Design review: a nanobody against 2-C-methyl-D-erythritol 2,4-cyclodiphosphate synthase

The target is 2-C-methyl-D-erythritol 2,4-cyclodiphosphate synthase from Bacillota, and the binder is a nanobody; both are numbered sequentially along the chains shown.

Target sequence: MYRIGQSSDVHRFIEGEYLTLGGVKIDAPFAVDAHSDGDALVHAIAEAILGALAKRDLGTHFSDTAQENENRNSLEILAEVVQIMEREGYKIGNVDSLIMIETPKMAPYNAQMKENLARVLHCDTNQVNVKATRGEKVGFVGRQEGVLAQAVVLLQRRNENE

Starting nanobody: EVQLVESGGGLVQPGGSLRLSCAASGSIAGFSRVAWYRQAPGKGRELVAGIGAIDLIIYADSVKGRFTISRDNAKNTLYLQMNSLRPEDTAVYYCAFREIDPDTLSYYYYWGQGTLVTVSS

Co-folded model of the target and the binder:
Amino acid sequence: MYRIGQSSDVHRFIEGEYLTLGGVKIDAPFAVDAHSDGDALVHAIAEAILGALAKRDLGTHFSDTAQENENRNSLEILAEVVQIMEREGYKIGNVDSLIMIETPKMAPYNAQMKENLARVLHCDTNQVNVKATRGEKVGFVGRQEGVLAQAVVLLQRRNENE
Amino acid sequence: EVQLVESGGGLVQPGGSLRLSCAASGSIAGFSRVAWYRQAPGKGRELVAGIGAIDLIIYADSVKGRFTISRDNAKNTLYLQMNSLRPEDTAVYYCAFREIDPDTLSYYYYWGQGTLVTVSS
């Protein structure tokens, strides 16, 4: 049995010196406005997993555990969502994702993002794809007002021996 | 379900050290958090130190640099090394393992019975 989920996450830029995407700290002339480390890619993947399980979104989960989630590392949040997925009897089939950001370039960080994500998702790096594109100076991405991350996940039924 | 048993508490003079142990009835891997909490008389229970799902370690500000959390997955045991103990560290110390309920998406805690630590002259 297979399940599919998707999500998008947007974070507004504010004054700062770096972003976090896919668990990688990336030097930039800005930061994001967020209560966590602001990792839009990790959040989109986590939301997509919950969506594939027909669970409530991260907003519901964060609201129920708000005191314990303040200023948390987003990869830890993703790991908790993976625990939910595994208890429901599912594992990652594959993940495809997209980061829309005008600058900086994402290519130098792609391999580390895949490694961080695959480790937390309990899958091979060849099951995780991270793509990036620019806004071409159009829209909020092109005007450098924020970053958009999108994710699609395929979940598959786990074997009893896994 | 997991059962947790703390040991290693006792009476110690200020500046002394204690090592707490938490023996679990099963695997301690795969929890969203394994942690030590404490409760002083007349106060609420507070987190002292924890190890999260990606092995991220956190400490309460009041114990940073003095306490060290660790675990031995082969022995199903969580530890708290407490150095430079102060009278304000006096409390019942609890081992707690946290997991996420897949139906409610809420945290579910397993607690030990606690072990008393008294820091007094």
């Amino acid at each position: 049995m297979y399940r599919i989920g998707q999500s998008s996450d947007v974070h507004r830029f504010i004054e700062g010196e770096y972003l976090t995407l896919g668990g990688v700290k990336i030097d930039a002339p800005f930061a994001v406005d967020a209560h966590s480390d602001g990792d839009a890619l990790v959040h989109a993947i986590a939301e997509a997993i919950l969506g594939a399980l027909a669970k409530r979104d991260l907003g519901t989960h964060f609201s129920d555990t708000a005191q314990e989630n303040e200023n948390r590392n987003s990869l830890e949040i993703l790991a908790e969502v993976v625990q939910i997925m595994e208890r429901e009897g599912y594992k990652i089939g594959n993940v495809d994702s997209l980061i829309m950001i005008e600058t900086p370039k994402m290519a130098p960080y792609n391999a580390q993002m895949k490694e961080n994500l695959a480790r937390v998702l309990h899958c091979d790096t060849n099951q995780v794809n991270v793509k990036a594109t620019r806004g071409e100076k159009v829209g909020f991405v092109g005007r450098q007002e924020g970053v958009l991350a999108q994710a699609v996940v395929l979940l598959q039924r786990r074997n009893e021996n896994e | 379900e997991v059962q947790l048993v703390e040991s290693g508490g006792g009476l110690v003079q200020p500046g002394g050290s204690l090592r707490l142990s938490c023996a679990a009835s099963g695997s301690i891997a795969g929890f969203s958090r394994v942690a030590w909490y404490r409760q002083a008389p007349g106060k609420g229970r507070e987190l002292v130190a924890g190890i999260g799902a990606i092995d991220l370690i956190i400490y309460a500000d009041s114990v940073k640099g003095r306490f060290t959390i660790s675990r031995d997955n082969a022995k199903n045991t969580l530890y708290l090394q407490m150095n430079s103990l102060r009278p304000e560290d006096t409390a019942v110390y609890y081992c707690a393992f946290r997991e996420i309920d897949p139906d409610t998406l809420s945290y579910y805690y397993y607690w030990g019975q606690g072990t008393l630590v008294t820091v007094s002259s």

Every structure and every binding effect described here was computed, not measured, and could be wrong.

Trial 1 made three changes in the binder's CDR3, I100→P/P102→Y/L105→N. The set was strongly disfavored by the calculation, and the starting design stayed the running best. Before the changes, I100 packed against the target's E80 and I84, P102 against R87, and L105 against K55 and I84. The altered loop could not be placed reliably, so its new contacts are unknown. Swapping greasy L105 for polar asparagine may have hurt, but the three changes cannot be separated.

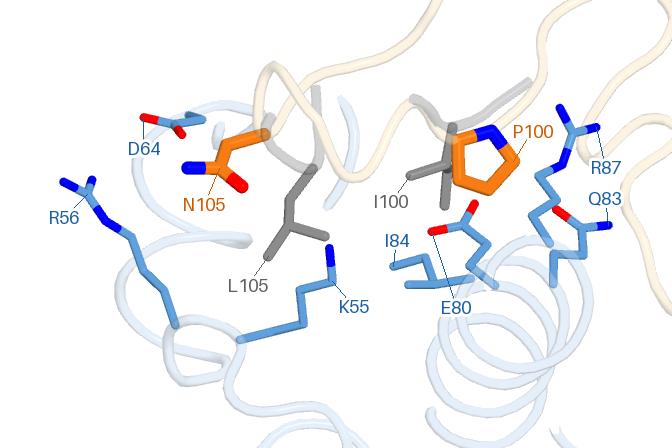
Close-up of L105→N and I100→P, the variant laid onto the earlier design's pose, with old side chains gray, new ones orange and target residues K55, R56, D64, E80, Q83, I84 and R87 blue. The close-ups each come from a single predicted structure, whose polar contacts are dashed; only those that persist from model to model count as bonds in the text.

Trial 2 paired A53→S in CDR2 with Y109→H in CDR3. The calculation disfavored the pair, so neither was kept. S53 kept the backbone hydrogen bond to the target's E76 that A53 had made. Y109 had only grazed E68, and H109 touched nothing steadily. The binder's F31 also lost its backbone hydrogen bond to Q83, which may have contributed, though I100 gained packing on H61.

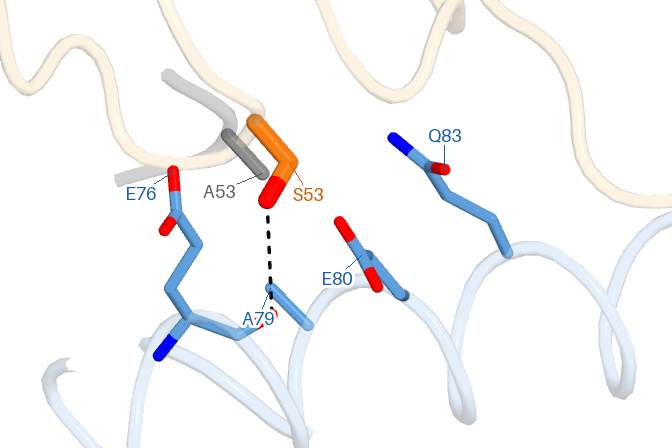
Close-up of A53→S beside target residues E76, A79, E80 and Q83.

Trial 3 combined P102→L and Y107→W, both in CDR3. This was strongly disfavored by the calculation, and the running best was unchanged. Y107 had packed on the target's T65, E68 and E80 and hydrogen-bonded to N69, R72 and E80, while P102 had packed on R87. No trustworthy pose emerged for the new pair. Tryptophan is bulkier and lacks tyrosine's hydroxyl, a possible but unproven reason.

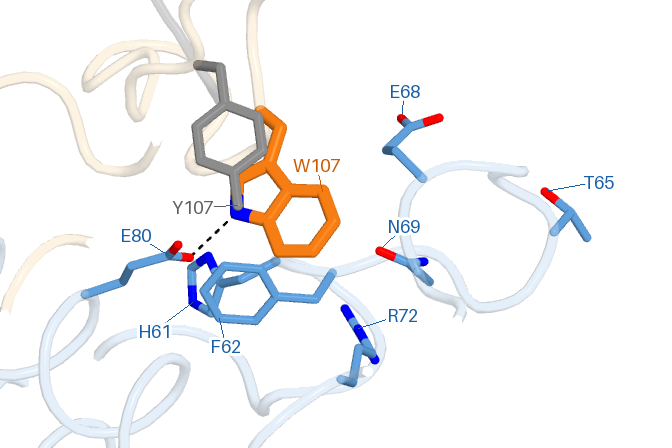
Close-up of Y107→W beside target residues H61, F62, T65, E68, N69, R72 and E80.

Trial 4 again altered CDR3, with E99→Y/Y107→I. Strongly disfavored by the calculation, the pair was dropped. In the running best, E99 formed a salt bridge with the target's R87, and Y107 held its cluster of packing and hydrogen bonds. Isoleucine cannot hydrogen-bond through its side chain, and Y99 carries no charge to offer R87; either loss could matter. The modelled pose was too uncertain to show what replaced them.

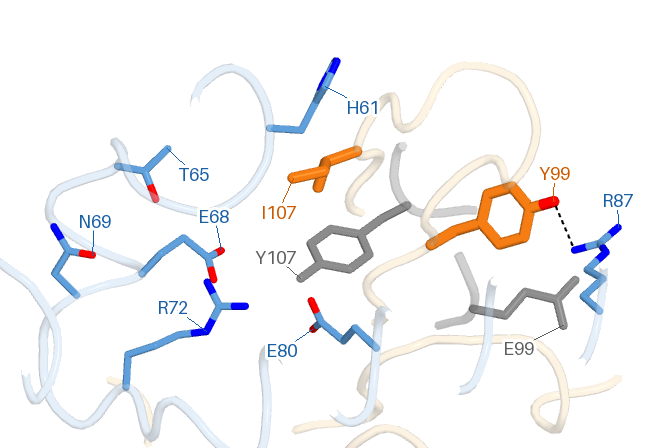
Close-up of Y107→I and E99→Y beside target residues H61, T65, E68, N69, R72, E80 and R87.

Trial 5 made the changes P102→D/Y108→I in CDR3. The calculation favored them, and the design carrying both became the running best. P102 had packed on the target's R87 and bonded to K55 through its backbone; D102 packed on I84 and R87 and formed a salt bridge with R87, despite sitting near the like-charged E88. Residue 108 had no steady contact before or after. The new charge pairing is a plausible reason, although E99 lost its own salt bridge with R87.

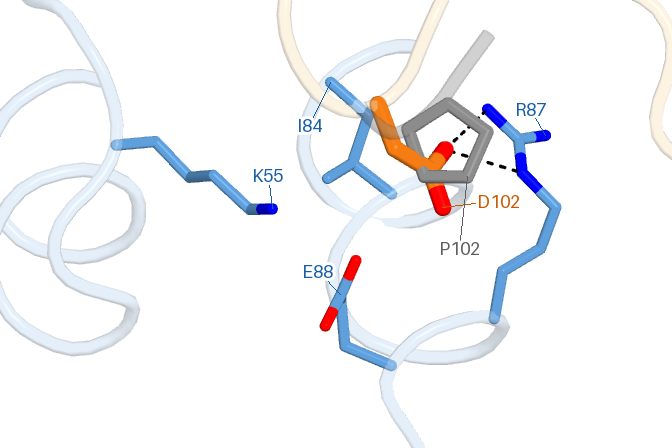
Close-up of P102→D beside target residues K55, I84, R87 and E88.

Trial 6 tested S32→P in CDR1 with L56→I in CDR2. On the new running best, this pair was disfavored by the calculation and not carried forward. I56 kept L56's packing on the target's N73 and E76. P32 still packed on E80 but lost the serine's hydrogen bond to it, as expected of a side chain with no polar group. Backbone hydrogen bonds from G30 and F31 to Q83 disappeared too.

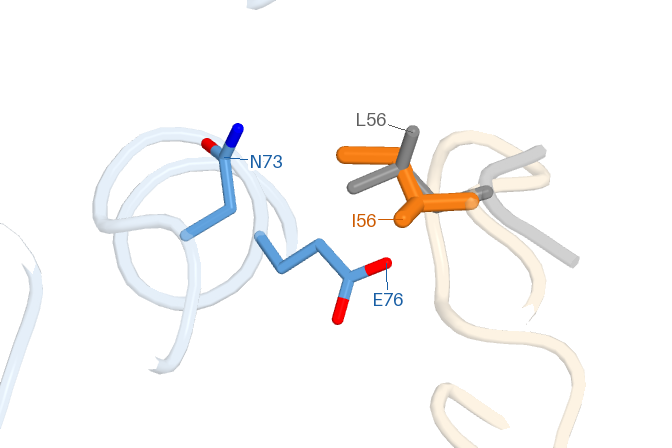
Close-up of L56→I beside target residues N73 and E76.

Trial 7 joined G30→D in CDR1 to D102→P in CDR3, the latter restoring the starting residue. The outcome was disfavored by the calculation; D102 and G30 stayed. P102 recovered a backbone hydrogen bond to the target's K55 but gave up the salt bridge with R87 and the packing on I84 and R87. D30's backbone bonded to R87 instead of Q83. Losing the aspartate's charge may explain part of the result.

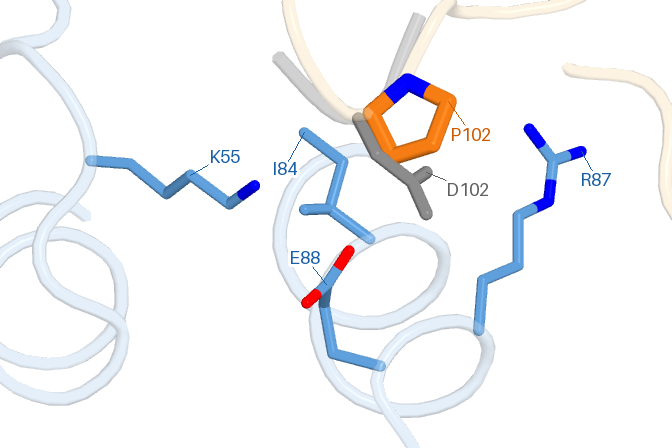
Close-up of D102→P beside target residues K55, I84, R87 and E88.

Trial 8 changed G30→N in CDR1 and A53→S in CDR2. Here too the calculation disfavored the pair, leaving the running best in place. S53 gained hydrogen bonds to the target's E76 from both its backbone and its side chain, where A53 had made only light contact. N30 merely grazed Q83 and R87, without G30's backbone bond to Q83, and L56 no longer packed on E76. Those losses may have outweighed the gains.

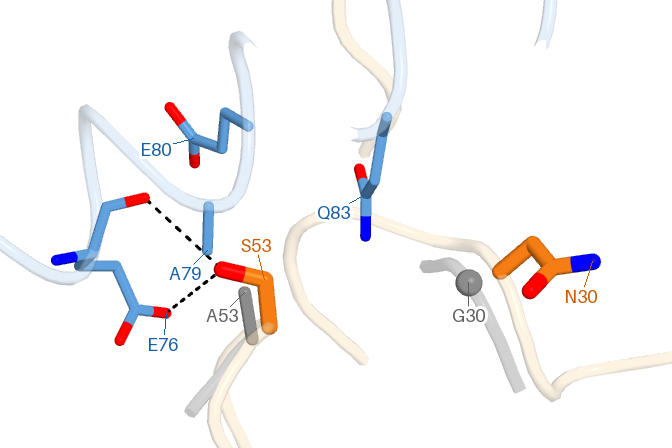
Close-up of A53→S and G30→N beside target residues E76, A79, E80 and Q83.

Trial 9 put A53→S together with D102→P. The pair was strongly disfavored by the calculation and was discarded. S53 made the same light contacts as A53, with the target's E76, A79, E80 and Q83. P102 again exchanged the salt bridge with R87 for a backbone hydrogen bond to K55, and L105 lost packing on R56. The missing charge pairing is again a reasonable suspect, though the pair was not split.

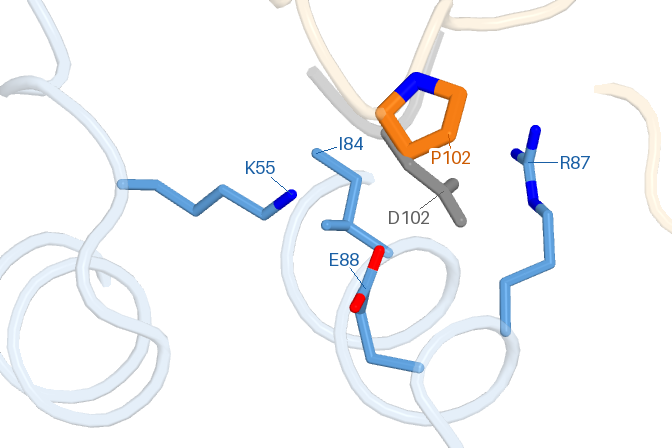
Close-up of D102→P beside target residues K55, I84, R87 and E88.

Trial 10 introduced I54→P in CDR2 and R98→K/L105→Y in CDR3. All three together were strongly disfavored by the calculation, and none was kept. I54 had packed on the target's L75 and E76, R98 had formed salt bridges with E68 and E80, and L105 had packed on L50 and R56. Lysine keeps the positive charge, so charge loss is not the explanation at 98; tyrosine's extra bulk at 105 may be one. The new pose was not reliable enough to check.

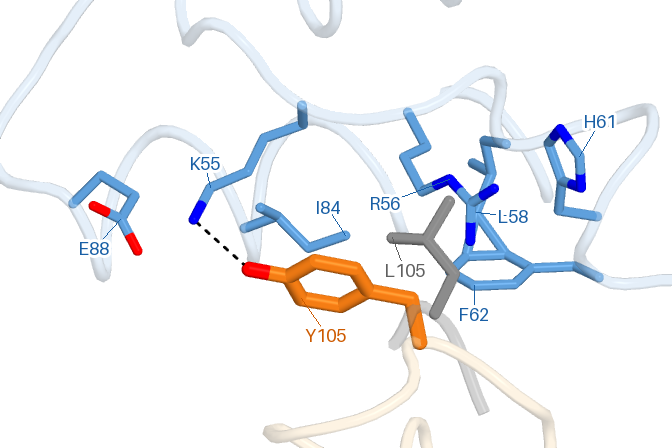
Close-up of L105→Y beside target residues K55, R56, L58, H61, F62, I84 and E88.

Trial 11 trimmed CDR3 with I100→V/T104→V. The calculation disfavored this, and the running best stood. V100 retained packing on the target's E80 and I84 and the backbone hydrogen bond to R87. V104 packed on I84 but lost T104's backbone bond to R56. Packing by D102 on I84 and L105 on L50 also went. These scattered losses fit the outcome without showing which valine was responsible.

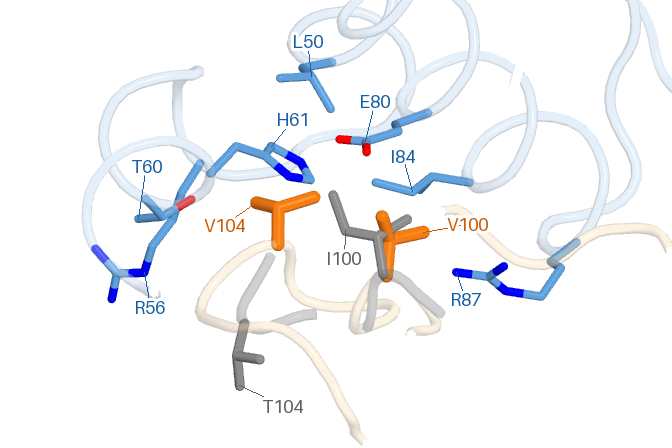
Close-up of I100→V and T104→V beside target residues L50, R56, T60, H61, E80, I84 and R87.

Trial 12 made L56→I/I58→K in CDR2 and E99→R in CDR3. The calculation favored the three together, and all were carried forward in a new running best. I56 preserved packing on the target's N73 and E76, while residue 58 made no steady contact either way. R99 packed on R87, which E99 had only grazed, but brought two positive charges close together. The contacts do not clearly explain the gain, nor say which change supplied it.

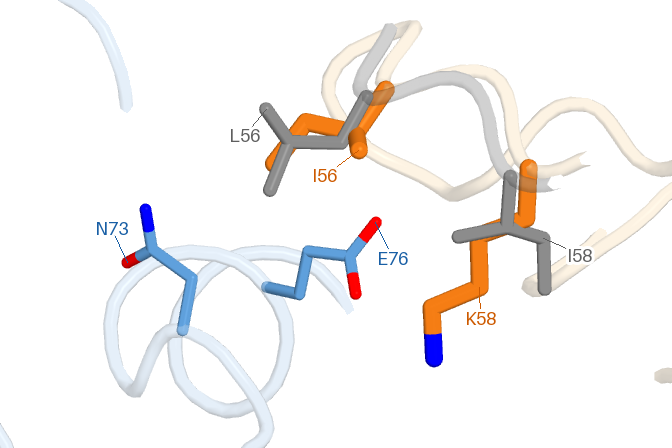
Close-up of L56→I and I58→K beside target residues N73 and E76.

Trial 13 applied I54→T in CDR2 and Y107→W in CDR3. It was strongly disfavored by the calculation, so I54 and Y107 remained. T54 hydrogen-bonded to the target's E76 but no longer packed on L75. W107 kept broad packing and gained a hydrogen bond to E68, yet lost those to R72 and E80. Losing tyrosine's hydroxyl may have cost more than the larger ring returned.

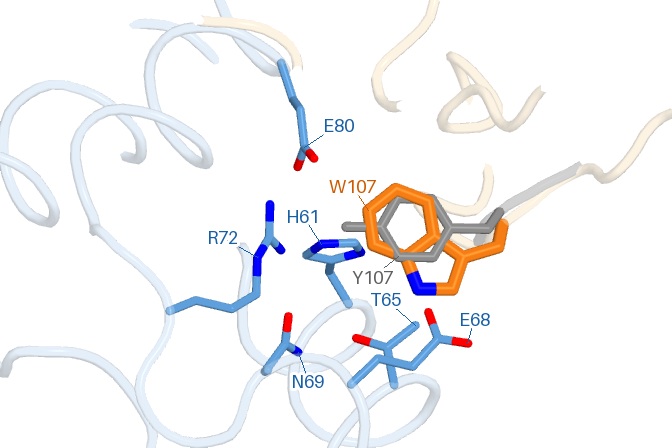
Close-up of Y107→W beside target residues H61, T65, E68, N69, R72 and E80.

Trial 14 changed R98→G/Y107→F in CDR3. Again the result was strongly disfavored by the calculation and the running best held. G98 lost the arginine's salt bridges with the target's E68 and E80. F107 lost the hydrogen bonds to R72 and E80 and only grazed H61, E68 and E80. The binder's R33 formed a new salt bridge with E80, evidently not enough to compensate for the lost charge and hydroxyl.

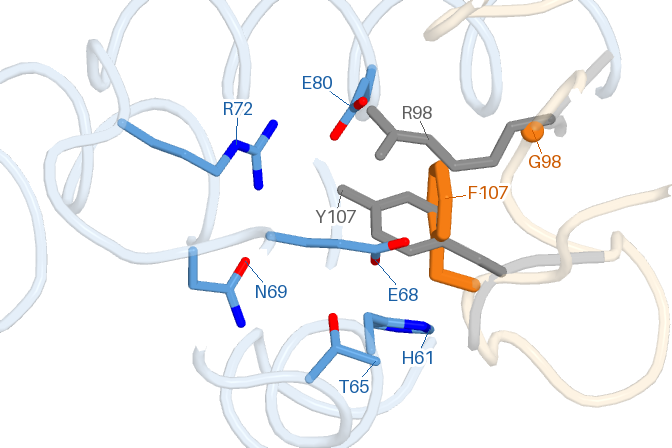
Close-up of Y107→F and R98→G beside target residues H61, T65, E68, N69, R72 and E80.

Trial 15 made G52→M in CDR2 and D101→R in CDR3. The calculation strongly disfavored both together, and neither survived. G52 had lightly touched the target's E76, and D101 had lightly touched I84. Methionine is far larger than glycine, and arginine reverses aspartate's charge, so either could have disturbed the fit. The predicted pose was too unsure to tell.

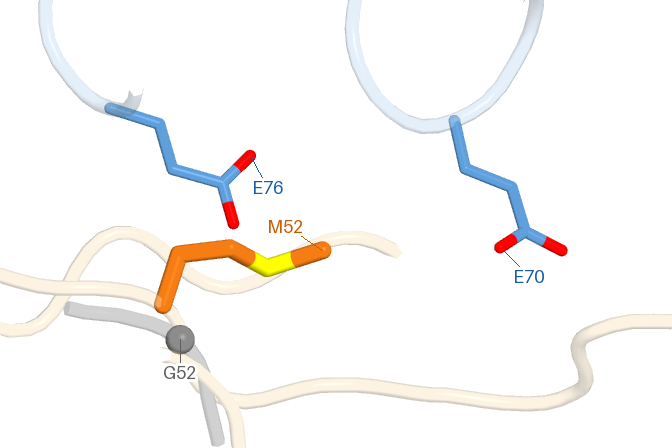
Close-up of G52→M beside target residues E70 and E76.

Trial 16 paired G30→D in CDR1 with Y109→P in CDR3. This was strongly disfavored by the calculation and not adopted. Y109 had hydrogen-bonded to the target's E68, whereas P109, with no polar side chain, only brushed D64. D30 touched R87 weakly. R33 gained salt bridges with E68 and E80, but R98 lost its own with E80. The lost tyrosine bond is one possible cause.

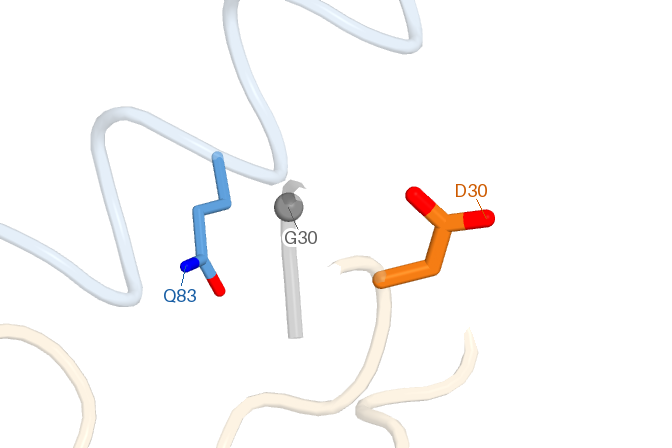
Close-up of G30→D beside target residue Q83.

Trial 17 altered all three binding loops, with F31→Y/A53→G/L105→V. The combination was strongly disfavored by the calculation, and the running best was kept. Y31 retained the backbone bond to the target's Q83, and G53 gained one to E76. V105 still packed on L50 and R56 and reached I84, but lost L58, H61 and the backbone bond to H61. Valine's smaller side chain may fill this area less well.

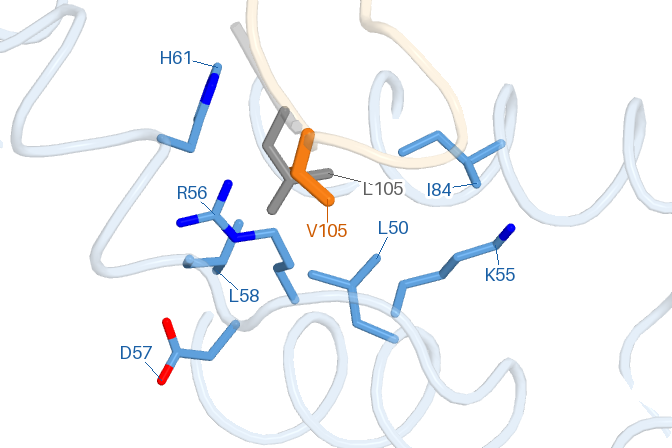
Close-up of L105→V beside target residues L50, K55, R56, D57, L58, H61 and I84.

The overall best is the design from trial 12, which differs from the start by L56→I/I58→K/E99→R/P102→D/Y108→I. It was strongly favored over the start by the calculation, with moderate confidence in its modelled interface.

Final nanobody: EVQLVESGGGLVQPGGSLRLSCAASGSIAGFSRVAWYRQAPGKGRELVAGIGAIDIIKYADSVKGRFTISRDNAKNTLYLQMNSLRPEDTAVYYCAFRRIDDDTLSYIYYWGQGTLVTVSS

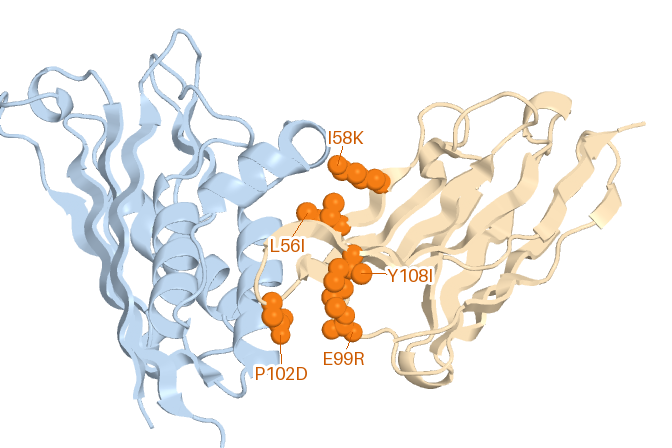
The whole final complex, with the target pale blue, the binder pale orange and the side chains that differ from the start shown as orange spheres.

What the predictions favor is a CDR3-led binder, supported by CDR1 and CDR2, on a target surface of charged helices with greasy patches. Position 107 favors tyrosine, which both packs and hydrogen-bonds around E68, R72 and E80; tryptophan, isoleucine and phenylalanine all appeared in disfavored sets. Position 98 favors arginine facing E68 and E80, and neither lysine nor glycine came through. Position 105 favors leucine near L50, L58 and H61, over asparagine, tyrosine or valine. Position 102 favors aspartate beside R87, since both returns to proline were disfavored, each with a partner change. Isoleucine at 100 and 54 supplies greasy packing on I84 and L75 respectively, and tyrosine at 109 can bond to E68. At 56, leucine and isoleucine pack alike. Arginine at 99 came with a favored set, but its nearness to R87 leaves the reason open. It seems wise to avoid proline at 32, 54, 100 and 109, bulk at 52, and substitutions at 30 and 53, where nothing tried was favored. Nearly all these changes came in company, so each lesson is a lead to test singly, not a settled rule.